Engineer: The target is the pilus assembly protein PilP from Rhodobacterales: MTVESEPMTDETNPEVAATEAGKADLGETLLLGLIDAPDGPRAMLRFTDGDIETVAPGTYTREGEVVAIDETQVVIARGDGALVLKMPTG

The starting nanobody, numbered sequentially like the target, is: QVKLEESGGGLVQAGGSLRLSCAASERISDSAYVAWFRQAPGAEREFVAVISWRGGTTYYADSVKGRFTISRDNAKVTVYLQMNNLKREDTAVYFCAVIPTDSPDPRVYVQFYWGQGTQVTVSS

The two are predicted to dock like this:
């Protein structure tokens, strides 16, 4: 059983309440690509403000610490769980 | 629901070694990860090491690279953490966790399945 207790996120109007002036809100962070580099796996992430970063296991991001990258996914530790990102399916 | 039982903790002198075990009550999905985290008194829980269940691919926190080795035995449904050259800063409660990654969603937040923890104390 997974319980996520968020004091401010009882979803009513998140896109209205959460948007601040001065930044684009692109929704959710997305996995854009998985890269098999010579020195280990990398992933390209696009964050909600439009920034794109290439990350490796061990990279700290605004989403949390990247702890694993494999052929299909990126695992980012955050709190008592993880954000798991996979390539969008077509 | 999977239950995790850690064992193998204890008191050890600096420079010594310990092997932790994490036994799962049922099969672990091939797509899942199993990780060790640790929490020292007054600190936040921190990542130590992770292994992919199917492929055996491992990643380590910088603070433990070269000293700790994570491994698994698929038949026993058990994950191990071999800890060598232990230091006083390795003192913590060590938690095993399963990270379920079998959701088809391209973005999902998952809670870990946590064990109860096992104490490791490194003395001088």

Analyst: All structures and outcomes here come from computational prediction, not from an assay.

Engineer: Before I put D105N on the order sheet, does it hurt binding?

Analyst: No, it's predicted to be essentially neutral. In the binder's CDR3, Asp105 only grazes target Lys86, as does Asn105, so the charge seems to matter little. The starting design remains the incumbent.

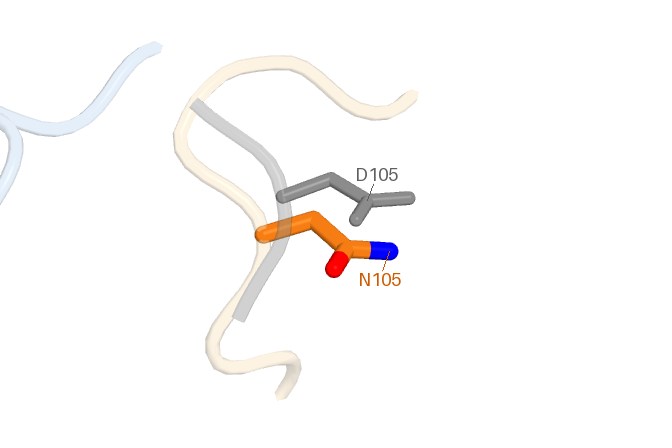
Close-up of D105N, old side chain gray and new orange, with no target residue, blue in close-ups, near enough to draw. These views use one predicted model apiece and draw its polar contacts as dashes; a bond that most other predictions lack is treated as absent in the text.

Engineer: Does Y33A with R107P improve or worsen binding?

Analyst: It worsens predicted binding greatly. In CDR1, Tyr33 rests against target Ala68 and Val75 and hydrogen-bonds to Asp70. In CDR3, Arg107 lies along target Leu83 and Leu85 and forms salt bridges with Glu28 and Glu63. The variant cannot be placed reliably, so its contacts are unknown and neither mutation can be singled out.

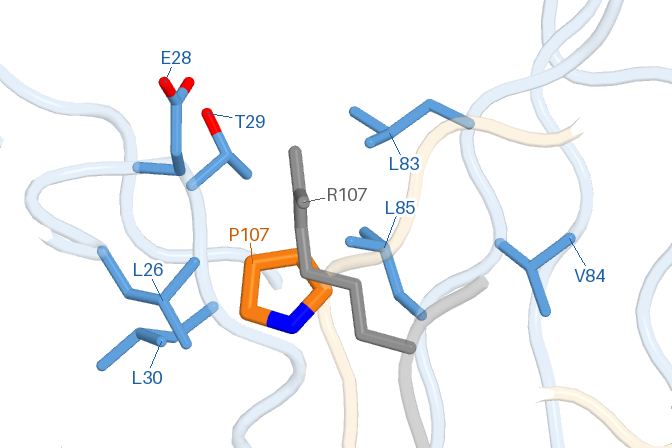
R107P with target Glu28, Leu83 and Leu85.

Engineer: Would P106E with Y109P be a step backward?

Analyst: Yes, modelled binding worsens. In CDR3, Glu106 keeps proline's backbone bond with target Lys86 and adds contact with Pro88. Pro109 touches target Leu83 but gives up tyrosine's hydrogen bonds to the Arg78 and Gly81 backbone and its contact with Gly81 and Ala82. That loss may contribute, though the mutations aren't separated.

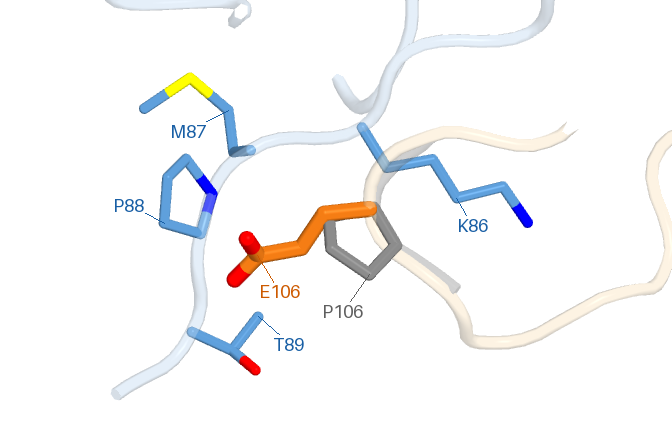
P106E with target Lys86 and Pro88.

Engineer: Tell me what Y33H with V110I does to affinity.

Analyst: It lowers predicted affinity. His33 merely brushes the patch tyrosine occupied, without the bond to target Asp70. In CDR3, Ile110 keeps valine's backbone bond with target Ala82 but loses the snug contact there. Either could be responsible.

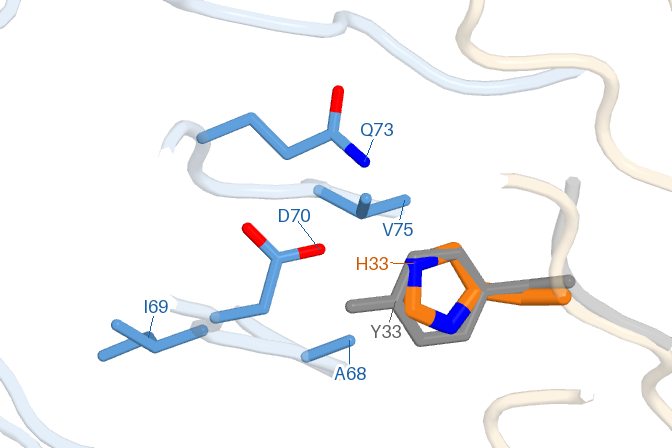
Y33H with target Ala68, Asp70, Gln73 and Val75.

Engineer: Before I order Y33K alone, does it hurt binding?

Analyst: Yes, predicted binding suffers. Lys33 still contacts target Ala68 and Val75 and even forms a salt bridge with Asp70, while the binder's Tyr59 loses contact with Ala68 and Ile69. I infer that a flexible charged chain is a poor substitute for a broad ring on this largely nonpolar patch.

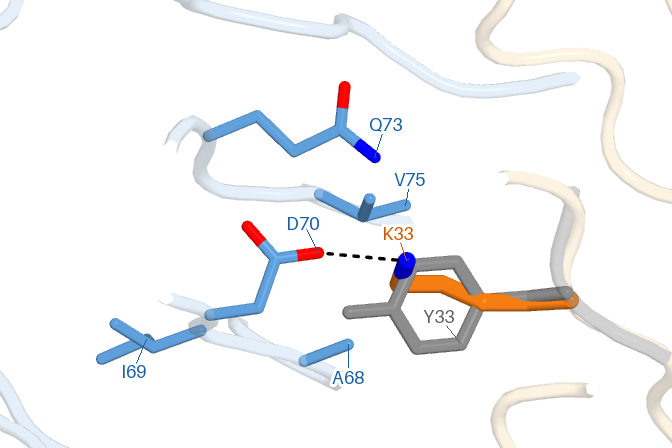
Y33K with target Ala68, Asp70 and Val75.

Engineer: Can you tell me whether I99F with T101L improves or worsens binding?

Analyst: It worsens it in the prediction. Both sit in CDR3. Phe99 meets target Val75 just as isoleucine did. Leu101 keeps threonine's contact with target Val84 but loses Gln73 and the backbone's bond to Lys86, and the binder's Val110 slips off Ala82. The extra bulk may fit badly at either position.

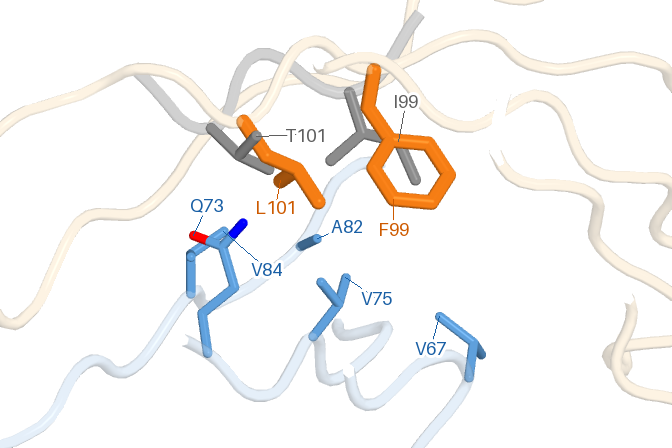
I99F and T101L with target Gln73, Val75 and Val84.

Engineer: Would V108I with Y109W be a step backward?

Analyst: No, computed binding more or less stands still. Ile108 retains the backbone bond with target Val84 and nestles against it. Trp109 trades tyrosine's hydrogen bonds for wider coverage, adding target Arg78 and Leu83 to Gly81 and Ala82. Gains and losses may cancel, and the incumbent stays.

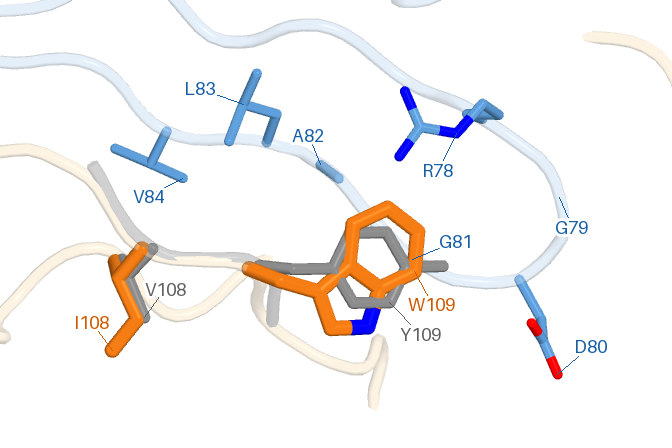
V108I and Y109W with target Arg78, Gly81, Ala82, Leu83 and Val84.

Engineer: Tell me what P106S does to affinity.

Analyst: It leaves predicted affinity about unchanged. Serine makes the same backbone bond with target Lys86 as proline, suggesting that the ring is dispensable. The starting design is still the incumbent.

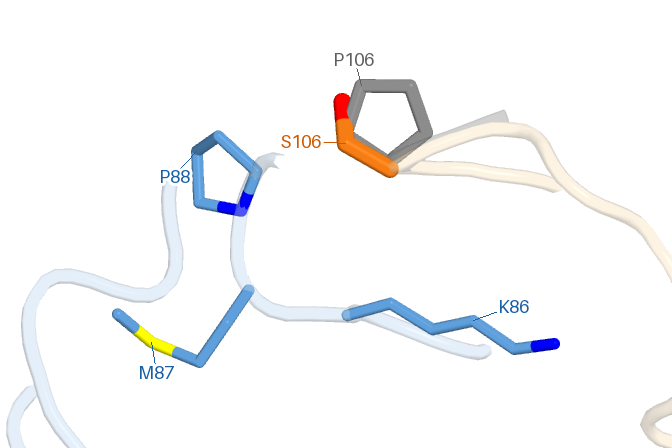
P106S with target Lys86, Met87 and Pro88.

Engineer: Before T101Q goes on the order sheet, does it hurt binding?

Analyst: Yes, binding is expected to suffer. Gln101 lies against target Val84 and Lys86 but loses threonine's contact with Gln73 and the backbone's bond to Lys86. With this mutation isolated, the likely reading is that a longer side chain suits the spot poorly.

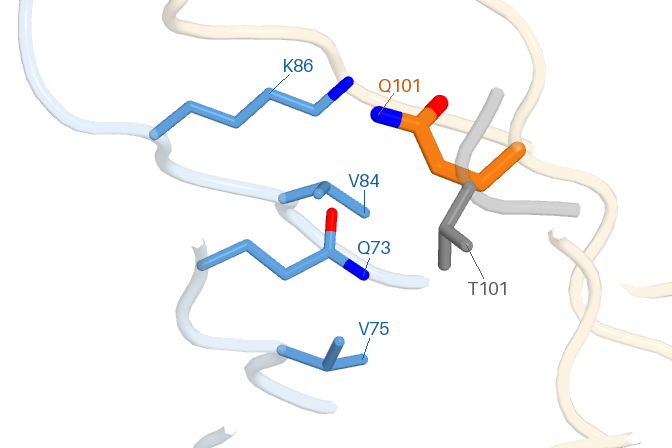
T101Q with target Gln73, Val84 and Lys86.

Engineer: Does Y59H improve or worsen binding?

Analyst: It improves predicted binding, and this variant becomes the incumbent. In CDR2, Tyr59 touches target Pro41, Pro57, Val67 and Ala68 and hydrogen-bonds to the Ile69 backbone. His59 keeps only Pro57 and Ala68. The smaller ring may sit more comfortably, but the contacts don't explain the gain.

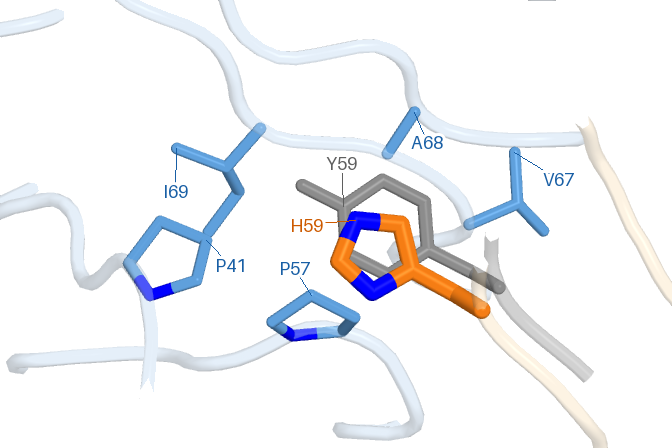
Y59H with target Pro41, Pro57, Val67, Ala68 and Ile69.

Engineer: Would T101V with F112V be a step backward from there?

Analyst: No, it's predicted to hold level, so neither is kept. Val101 retains target Val84 but loses the Gln73 contact and Lys86 bond. In CDR3, Val112 keeps phenylalanine's contact with target Gly81 and Ala82 but lets go of Asp80. New contacts from the binder's Tyr33, Phe37 and Phe47 may compensate. Valine also resembles threonine in shape, which could explain its tolerance at 101.

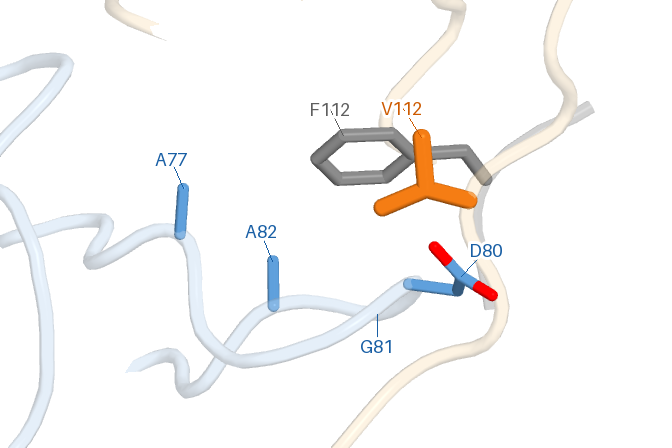
F112V with target Asp80, Gly81 and Ala82.

Engineer: Tell me what T101E does to affinity.

Analyst: It lowers predicted affinity sharply. Glu101 touches target Val84 and gains a salt bridge with Lys86, yet loses the Gln73 contact and the backbone's bond to Lys86. Valine lost those too, so they aren't the whole explanation. Length is the likelier problem, perhaps compounded by putting a charge beside nonpolar Val84.

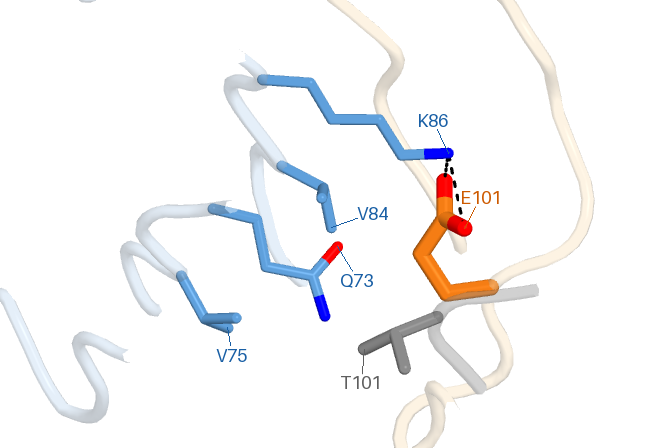
T101E with target Gln73, Val84 and Lys86.

Engineer: Before I order A32S with V50I, does the pair hurt binding?

Analyst: No, it's predicted to help, and both join His59 in the incumbent. Position 32 in CDR1 makes no lasting target contact as either residue. In CDR2, Val50 scarcely reaches target Val67, whereas Ile50 settles against it. Filling that hydrophobic gap is a plausible cause, although an indirect effect of Ser32 can't be excluded.

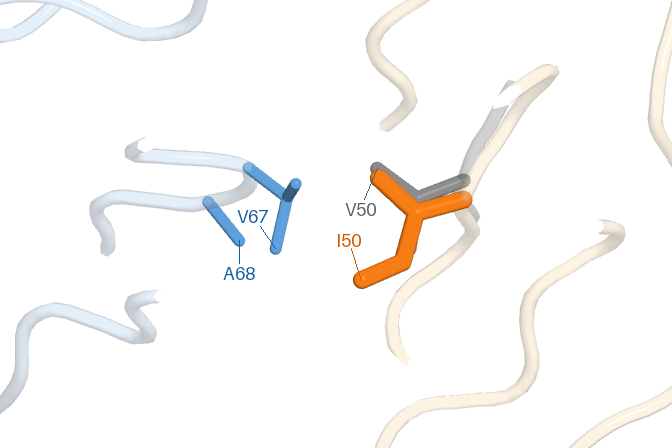
V50I with target Val67 and Ala68.

Engineer: Can you tell me whether Y33G with S103I improves or worsens binding?

Analyst: It makes modelled binding far worse. Gly33 loses all of tyrosine's hold on target Ala68, Val75 and Asp70, and the binder's Ser31 loses a bond to Gln73. In CDR3, Ile103 preserves serine's backbone bond to target Lys86. Given the other variants at 33, I suspect the missing ring, though it isn't isolated here.

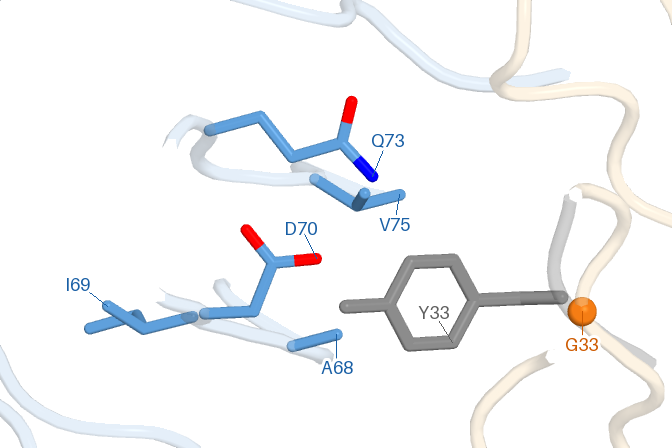
Y33G with target Ala68, Asp70 and Val75.

Engineer: Would P106D with F112Q be a step backward?

Analyst: Yes, predicted binding worsens greatly. Asp106 keeps the backbone bond with target Lys86 and touches Pro88. Gln112 abandons target Gly81 and Ala82 and only skims Asp80, while the binder's framework Arg45 loses its salt bridge to Asp80. A polar residue at 112 may loosen this region, but both variants with an acid at 106 also fare poorly, so the cause is unresolved.

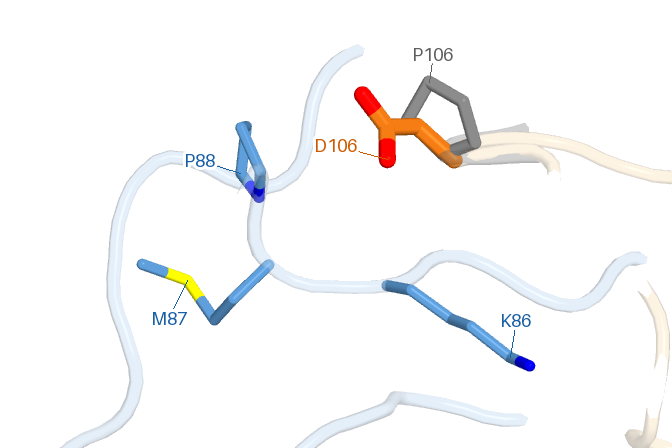
P106D with target Lys86 and Pro88.

Engineer: Tell me what S52A with R107A does to affinity.

Analyst: It raises predicted affinity, giving a new incumbent. Position 52 in CDR2 has no steady hold on the target either way. Ala107 still touches target Glu28 but sheds arginine's salt bridge, its contact with Leu83 and Leu85, and its positive charge near Arg78. The binder's Tyr109 now leans on Arg78, and Ile50 on Ala68. Relieved repulsion may help, though Ala52 could contribute.

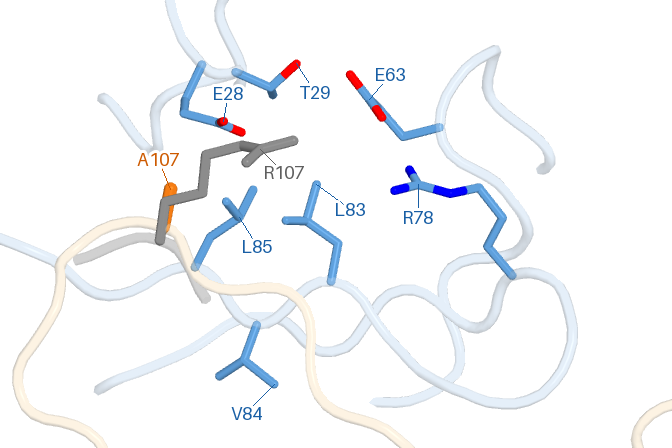
R107A with target Glu28, Arg78, Leu83 and Leu85.

Engineer: Which design is best overall?

Analyst: The one carrying A32S, V50I, S52A, Y59H and R107A, with a confidently modelled interface and far better predicted binding than the start: QVKLEESGGGLVQAGGSLRLSCAASERISDSSYVAWFRQAPGAEREFVAIIAWRGGTTHYADSVKGRFTISRDNAKVTVYLQMNNLKREDTAVYFCAVIPTDSPDPAVYVQFYWGQGTQVTVSS

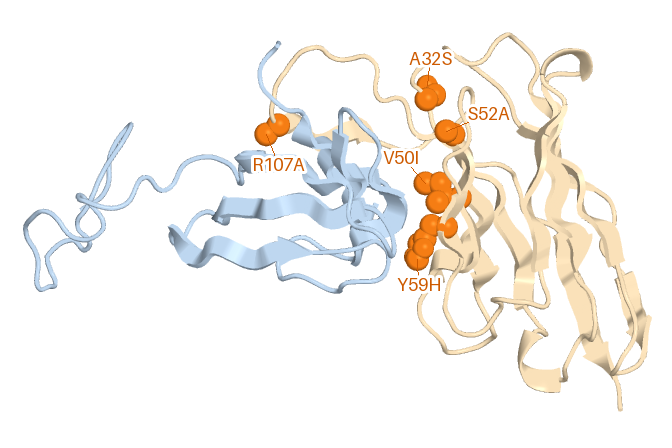
The final complex, target pale blue and binder pale orange, with side chains that differ from the start as orange spheres.

Engineer: What does this target want from a binder?

Analyst: The predictions favor a CDR3 whose backbone pairs with the target's Asp80 to Lys86 stretch through binder positions 106, 108, 110 and 112. Along it, they favor an aromatic at 109 and nonpolar residues at 110 and 112, with framework Arg45 and Trp114 holding target Asp80.

On the neighboring strands, they favor Tyr33 over target Ala68 and Val75, Ile99 against Val75, and Ile50 and Phe47 against Val67. Histidine is preferred to tyrosine at 59. Position 101 suits a compact, branched residue such as threonine, and alanine serves at 107, though that evidence comes from a paired mutation.

They argue against replacing Tyr33 or lengthening 101 and, less certainly, against proline at 107 or 109, acids at 106 and glutamine at 112. They also discourage trading fit for a salt bridge: Lys33 and Glu101 each gain one and lower predicted binding.